# Designing a minibinder against a Bacteroides nucleotidyltransferase domain

The starting design is an 83-residue helical minibinder that rests its first and fourth helices against the target, a polymerase beta nucleotidyltransferase domain-containing protein from Bacteroides.

Target sequence: MNRVLWQQYGLSEINGKRIMDVFSRFSEVQEAVLFGSRAKGNYRQGSDIDIAVKGTVSKDVLSALLVAFDETVLPYFVDIVVYDHIKNIALKEHIDRVGICIYSAL

Starting binder sequence: PSLREIKDAYKKIFRLFSDGKNDKKFFEAVEKAVKEGLMTEEAAKEIIEYYKLFKKTSDEETREALMVAFKRVYLKALKAFAQ

Co-folded model of the target and the binder:
Amino acid sequence: MNRVLWQQYGLSEINGKRIMDVFSRFSEVQEAVLFGSRAKGNYRQGSDIDIAVKGTVSKDVLSALLVAFDETVLPYFVDIVVYDHIKNIALKEHIDRVGICIYSAL
Amino acid sequence: PSLREIKDAYKKIFRLFSDGKNDKKFFEAVEKAVKEGLMTEEAAKEIIEYYKLFKKTSDEETREALMVAFKRVYLKALKAFAQ
């Protein structure tokens, strides 16, 4: 299992653990992929955490994930998209090119 | 006001808060949110006090704690909306 170098993405180990703990509560999530400014390394202090989730993530599961992240003690807002529901091909290609797998079930 | 409008207002203010580079835009966004009913005066006062403390320190642990404090004000607002 590859370790995520959270500091490389402007995140502490403790905040990384908080992110992982949220995903671990959702068996529907097979993978979580960090993208956007943090994955590219051009984030700013307070930048959102942009995550694409893969798996059997329905609309209801996505809503529950967003609530769980809102309630988590993170100093950042988390934006989540469901990878398989993305219609914008450029966004999908961006995620494929720069995305960092931060969580994998099993 | 809708839940989405509330979330959007708080996210915008959080970006201005954490950036810390444009006080005028920060205070204008807070005032607008209160005027539009997206944020209570009590929440605005707390956020402004945290912003003033955020601007006074360069300690990263303290700055993160103030960003968490902001998010707690946001969570209170979401809970109040749900009731």

Helix 1 of the binder forms salt bridges with the target's Asp48, Asp70 and Asp79 and lies against its Gly46, Tyr76 and Phe77. Helix 4 follows the target from Phe69 to Phe77, where a helix runs out into a loop. All structures and binding effects here are computed, not measured, and may be mistaken. Each round applies swaps to the working design, the best binder so far.

## Helix 4 and the target loop

Round 1 makes one change to the binder, K71R. Lys71 lies against the target's Asp70 and hydrogen-bonds to the backbone of its Phe69, Thr72, Leu74 and Tyr76. The predicted outcome for binding is an improvement, and the swap is kept. Arg71 gives up the Phe69 bond but adds a salt bridge to the target's Asp70 and rests against its Pro75, Tyr76 and Phe77. The binder's Phe70 also reaches that phenylalanine. Arginine's flat guanidinium group probably suits this loop because it donates hydrogen bonds while offering a broad face to nearby rings.

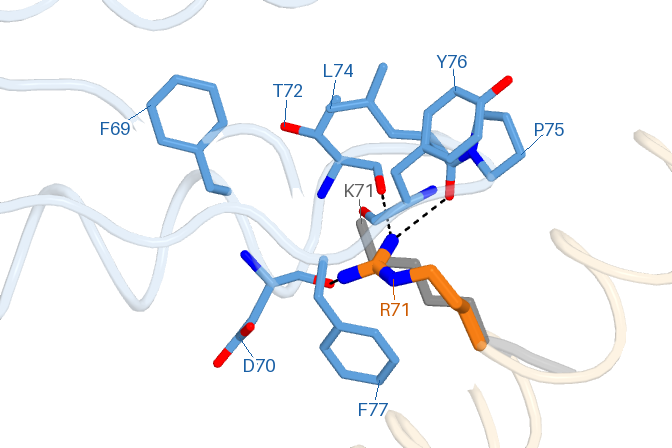
K71R beside the target's Asp70 and Thr72 to Phe77 region, with the old side chain gray, the new one orange and target residues blue. Only one of the repeated predictions is pictured each time, with dashes for its possible hydrogen bonds; a bond that most other predictions lack is treated as absent in the text.

Round 2 pairs R63L with Y74H. Arg63 only grazes the target's Gln45, while Tyr74 lies against its Asp70 and Phe77. Incorporating both is expected to boost affinity, and they join the working design. Leu63 remains peripheral, and His74 keeps only the Phe77 contact. New hydrogen bonds link the backbone at binder Ser18 with target Gln45, and binder Glu64 with target Asn15, although Arg71 loses its salt bridge and the binder's Met67 and Val68 shed some packing. A small reseating may explain the gain, which neither swap can claim alone.

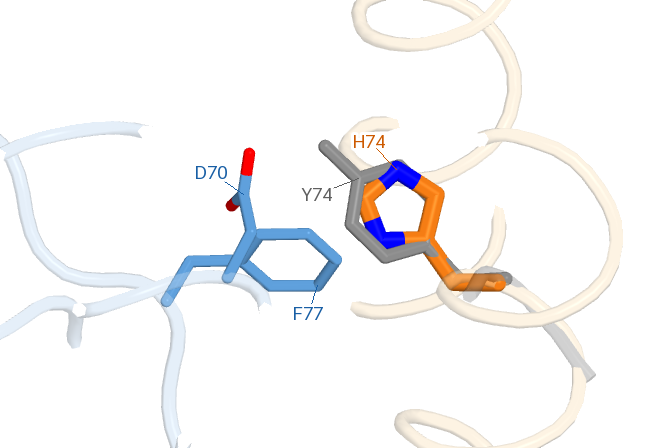
Y74H with the target's Asp70 and Phe77.

## Helix 1 beside the target's Phe77

Round 3 combines K7R and F14L. Lys7 forms a salt bridge with the target's Asp70, and Phe14 covers its Gly46 and Phe77. The model suggests that the pair leaves affinity lower than before, so it is dropped. Arg7 extends its contacts to the target's Phe77, Asp79 and Val78 backbone, but Leu14 no longer reaches Gly46. The binder's Ser18 loses its hydrogen bond and its Phe70 leaves the target's Phe77. These losses may outweigh the new contacts.

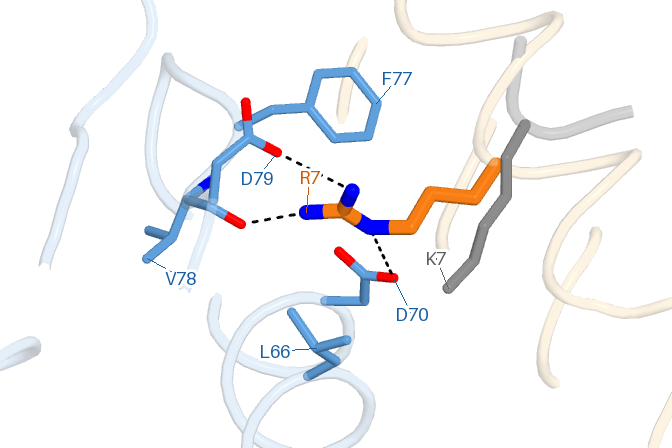
K7R with the target's Leu66, Asp70, Phe77, Val78 and Asp79.

Round 4 brings R4L, S18A and R72K. Arg4 has no stable contact, Ser18 bonds through its backbone to the target's Gln45, and Arg72 brushes its Val73. Relative to the working design, the modelled interaction is neither stronger nor weaker, and the swaps are not kept. Leu4 stays clear of the target, Lys72 settles against Val73, and Ala18 retains the Gln45 bond, which needs no serine hydroxyl.

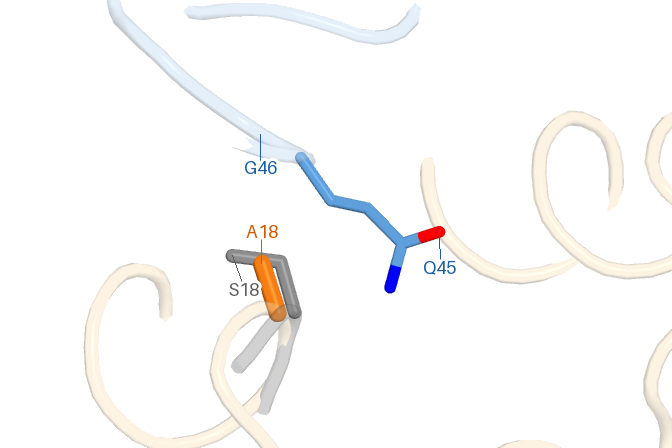
S18A with the target's Gln45 and Gly46.

## Where both helices meet the target

Round 5 changes three binder positions with Y10L, M67V and R71L. Tyr10 skims the target's Phe77, Met67 lies on its Pro75, and Arg71 bonds to the backbone of its Leu74 and Tyr76. The predicted outcome is a steep decline, and the variant is discarded. It has no reliable docking position, so new contacts cannot be read. Leucine's side chain cannot donate hydrogen bonds, which makes position 71 a likely cause, though the other swaps may contribute.

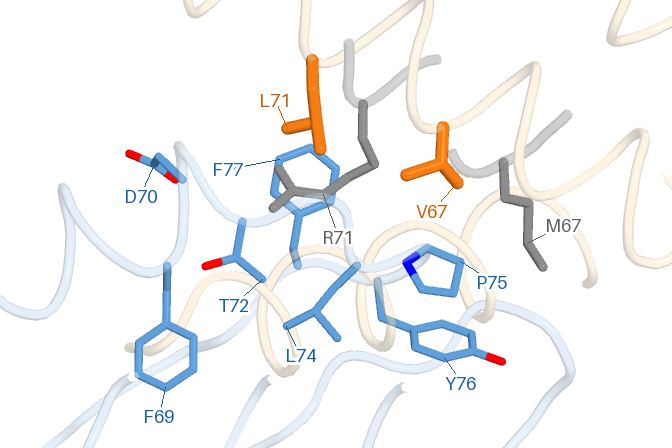
R71L and M67V, laid onto the earlier design's pose, beside the target's Asp70, Pro75, Tyr76 and Phe77.

Round 6 tests F14Y, R71G and L75M. Phe14 contacts the target's Gly46 and Phe77, Arg71 holds the loop backbone, and Leu75 leans on the target's Glu71. Incorporating these is predicted to reduce affinity sharply, and none is retained. The binder again cannot be placed with confidence. Glycine removes both the bonding and the packing of the side chain at 71 and tends to loosen helices, so it may obscure the effects of the other two swaps.

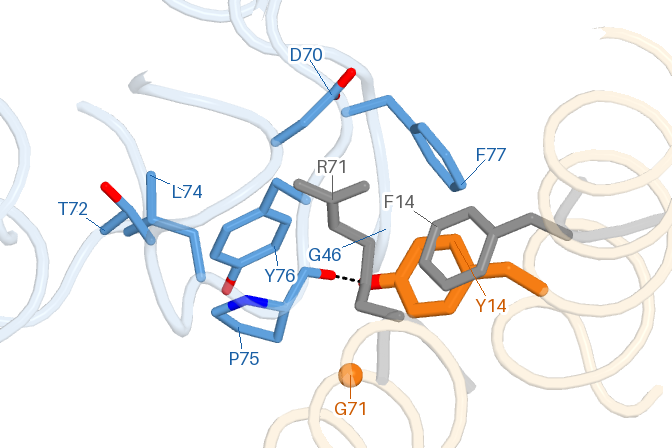
F14Y and R71G near the target's Gly46, Asp70, Pro75, Tyr76 and Phe77.

Round 7 applies L63R, restoring the starting residue, with L75I. Leu63 sits at the fringe of the target's Gln45, and Leu75 touches its Glu71. The model suggests lower affinity than before, so the working design stands. Arg63 stays marginal, while Ile75 shifts to the target's Asp70. The binder's Ser18 and Glu64 lose the hydrogen bonds that arrived with Leu63, hinting that position 63 influences seating indirectly.

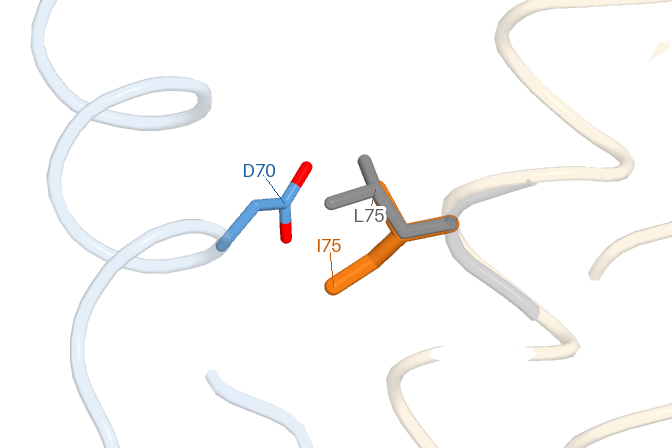
L75I and the target's Asp70, with the old binder laid onto the new pose.

Round 8 groups F14M, F54I and L78F. Phe14 rests on the target's Gly46 and Phe77, Phe54 in helix 3 just reaches its Gln45, and Leu78 lies against its Asp70. Against the working design, the computed interaction is far weaker, and the set is dropped. No dependable pose emerges even though Arg71 is present. Reshaping three hydrophobic side chains at once may disturb the binder's own packing or its fit, but no single cause can be identified.

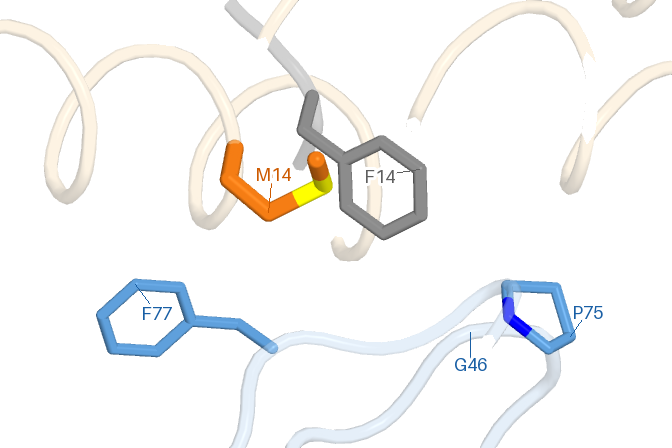
F14M with the target's Gly46, Pro75 and Phe77.

## Helix 1 and the target's aspartates

Round 9 introduces K7R with R15E. Lys7 pairs with the target's Asp70 and Arg15 with its Asp48. The predicted outcome for binding is essentially no change, and neither is adopted. Arg7 bridges the target's Asp70 and Asp79 and bonds to its Val78 backbone, and the binder's Arg71 regains its salt bridge. Glu15, however, puts a negative charge near Asp48. The gains and the repulsion may cancel.

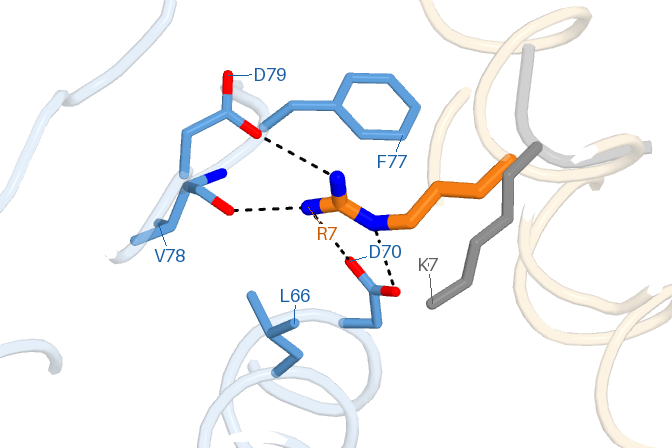
K7R among the target's Leu66, Asp70, Phe77, Val78 and Asp79.

Round 10 tests K11R alone. Lys11 lies along the target's Phe77 and forms a salt bridge with its Asp79. Incorporating the swap is expected to reduce affinity, so lysine stays. Arg11 keeps both contacts and adds a salt bridge to the target's Asp48. The contacts do not explain the decline, but they show that an extra salt bridge need not improve a prediction.

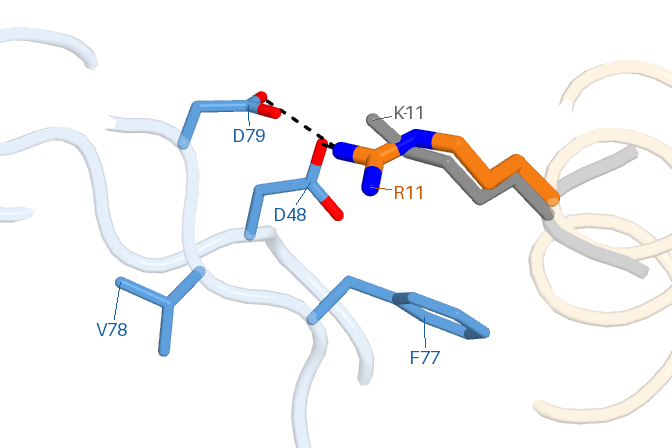
K11R with the target's Asp48, Phe77, Val78 and Asp79.

Round 11 joins K7R, A69K and L75I. Lys7 pairs with the target's Asp70, Ala69 makes no lasting contact, and Leu75 meets the target's Glu71. The model suggests that these leave affinity higher than before, and all three are carried forward. Arg7 again links the target's Asp70, Val78 and Asp79, Ile75 spans its Glu71 and Val73, and Lys69 stays off the interface. The binder's Arg71 adds backbone bonds to the target's Asp70 and Thr72, and its Arg72 settles on Val73. A closer fit along the loop is a plausible reason. K7R and L75I have each appeared in variants predicted to be weaker, so the credit belongs to the combination.

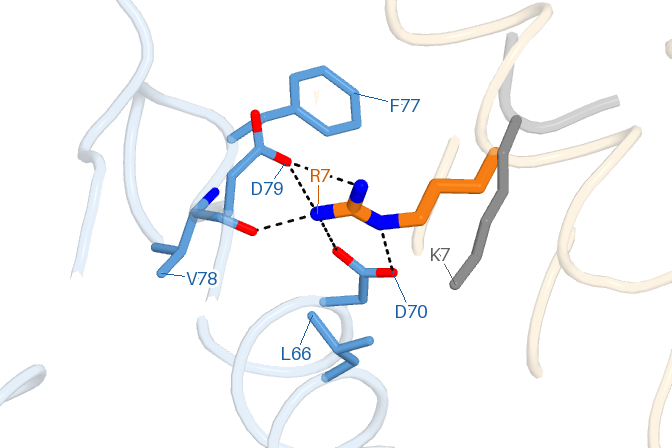
K7R shown against the target's Leu66, Asp70, Phe77, Val78 and Asp79.

Round 12 comprises R15E, L53Q and A82L. Arg15 forms a salt bridge with the target's Asp48, while Leu53 and Ala82 have no persistent contacts. Relative to the working design, the predicted interaction is stronger, and the three are adopted. Leu82 lightly touches the target's Val67 and Glu71, and the binder's Leu78 now meets that glutamate too. Gln53 stays away, and Glu15 again sits near the like-charged Asp48. Extra packing at the end of helix 4 may be responsible, and the Arg15 salt bridge appears dispensable here.

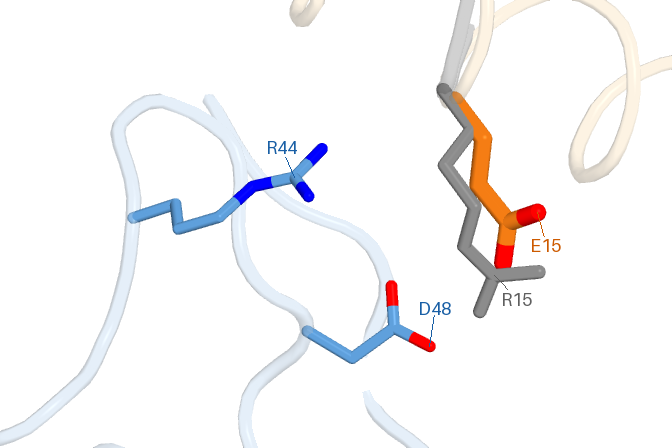
R15E with the target's Arg44 and Asp48.

Round 13 makes the changes K11E, D19E and R71V. Lys11 now bridges the target's Asp48 and Asp79 across its Phe77, Asp19 pairs with its Arg44, and Arg71 bonds along the loop backbone. The computed outcome for binding is a severe decline, and the variant is set aside. No trustworthy pose is found. Glu11 would face two aspartates and Val71 could not replace arginine's hydrogen bonds, so either might be enough.

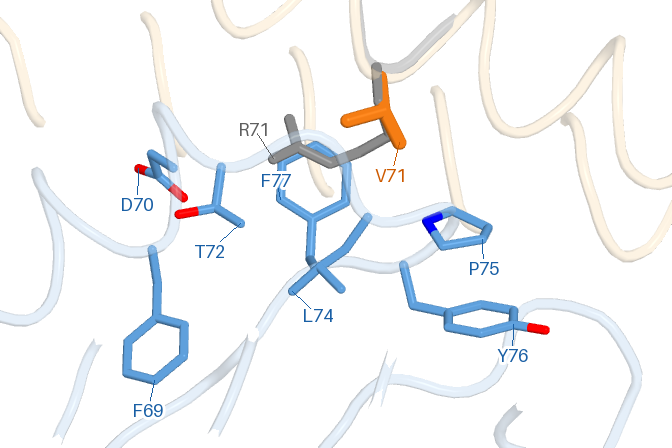
R71V, laid onto the earlier design's pose, beside the target's Asp70, Thr72, Leu74 and Tyr76.

Round 14 tries K12E, at a binder position with no regular target contact. Incorporating it is not expected to alter affinity appreciably, and it is not kept. Glu12 also stays out of reach, which probably explains why reversing the charge matters so little.

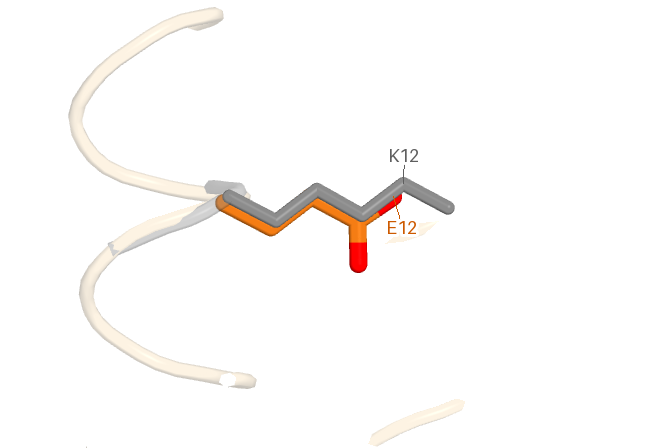
K12E, with no target residue close enough to be drawn.

## Packing around the target's Gly46 and Pro75

Round 15 combines S18Y and M67Y. Ser18 brushes the target's Gln45 and Gly46, and Met67 lies across its Gln45, Pro75 and Tyr76. The model suggests that the pair lowers affinity, so it is dropped. Tyr18 reaches the target's Arg44 and Gly46, and Tyr67 adds Gly46 to methionine's contacts, while the binder's Phe14 loses touch with that glycine. The two rings may crowd this patch.

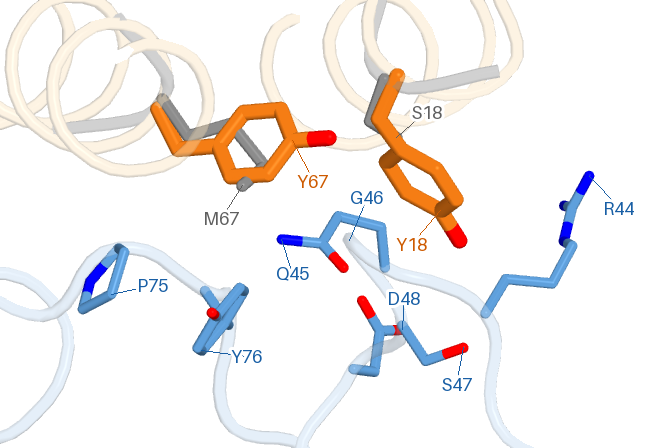
M67Y and S18Y near the target's Arg44, Gln45, Gly46, Pro75 and Tyr76.

Round 16 applies R71H, R72H and H74M. Arg71 bonds to the backbone of the target's Asp70, Thr72, Leu74 and Tyr76, Arg72 rests on its Val73, and His74 meets its Asp70 and Phe77. Compared with the working design, the modelled interaction is much weaker, and the swaps are rejected. His71 still lies against the target's Pro75, Tyr76 and Phe77 but makes none of the backbone bonds. His72 only skims Val73, and Met74 keeps just Phe77. Histidine is probably too short at 71, which suggests that packing there cannot replace hydrogen bonding.

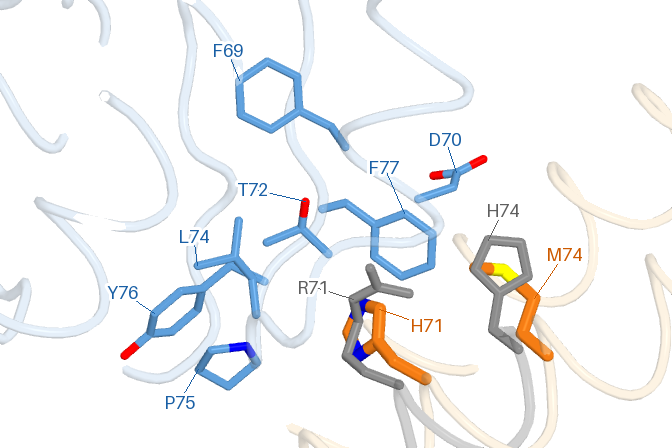
R71H and H74M beside the target's Asp70, Pro75, Tyr76 and Phe77.

Round 17 changes the binder with F14L and S18A. Phe14 covers the target's Gly46, Tyr76 and Phe77, and Ser18 grazes its Gln45 and Gly46. The predicted outcome is little or no change, and the working design stands. Leu14 touches only Phe77, Ala18 remains marginal, and a few neighbouring contacts are lost as the binder's Arg7 gains one with Phe77. Leucine thus seems tolerable at 14 in this setting, so its smaller size alone may not explain round 3.

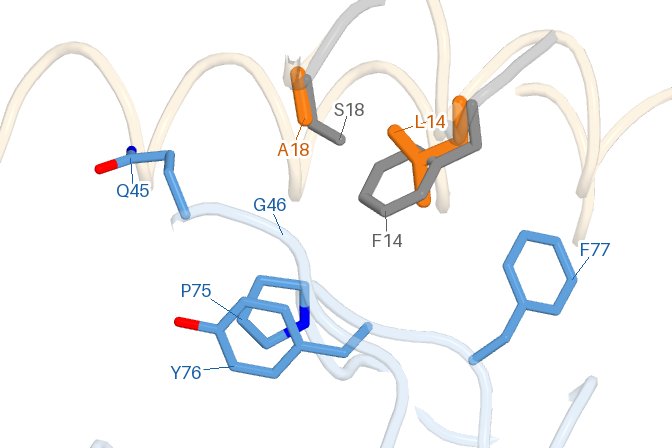
F14L and S18A with the target's Gln45, Gly46, Pro75, Tyr76 and Phe77.

Round 18 tests Y10F, where Tyr10 makes only glancing contact with the target's Phe77. Incorporating it is predicted to leave affinity about where it was, and tyrosine is retained. Phe10 makes the same light contact, so the hydroxyl appears to contribute little.

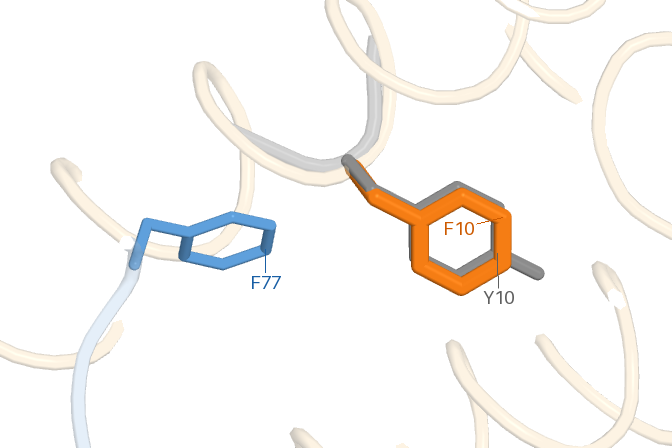
Y10F with the target's Phe77.

## The complete interface

The best design is the one from round 12, carrying K7R, R15E, L53Q, R63L, A69K, K71R, Y74H, L75I and A82L. It is predicted to bind far better than the start, with a confidently modelled interface.

Final binder sequence: PSLREIRDAYKKIFELFSDGKNDKKFFEAVEKAVKEGLMTEEAAKEIIEYYKQFKKTSDEETLEALMVKFRRVHIKALKAFLQ

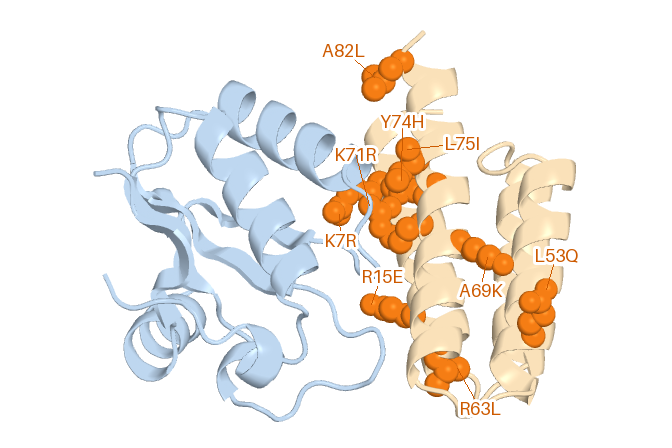
The whole final complex, with the target pale blue, the binder pale orange and side chains that differ from the start as orange spheres.

The predictions most clearly favor a long, positive hydrogen-bond donor at binder position 71, reaching the backbone of the target's Asp70, Thr72, Leu74 and Tyr76. Arginine outperforms lysine there. Every variant with leucine, glycine, valine or histidine fares far worse, though each carries other swaps too.

On helix 1, the favored design offers positive side chains to the target's Asp48, Asp70 and Asp79, with arginine at 7 and lysine, in preference to arginine, at 11. Its Asp19 pairs with the target's Arg44, while positions 12 and 15 tolerate a negative charge.

Around these polar anchors, the predictions favor close packing. The binder's Phe14, Phe70 and His74 meet the target's Phe77, and its Glu64, Met67 and Val68 cover Pro75. Its Arg72, Ile75 and Leu78 line the target's Asp70, Glu71 and Val73, and leucine at 63 may help indirectly. The models argue against tyrosines at both 18 and 67, against reshaping 14, 54 and 78 together, and probably against an acid at 11. They also caution against judging a swap by its new contacts alone.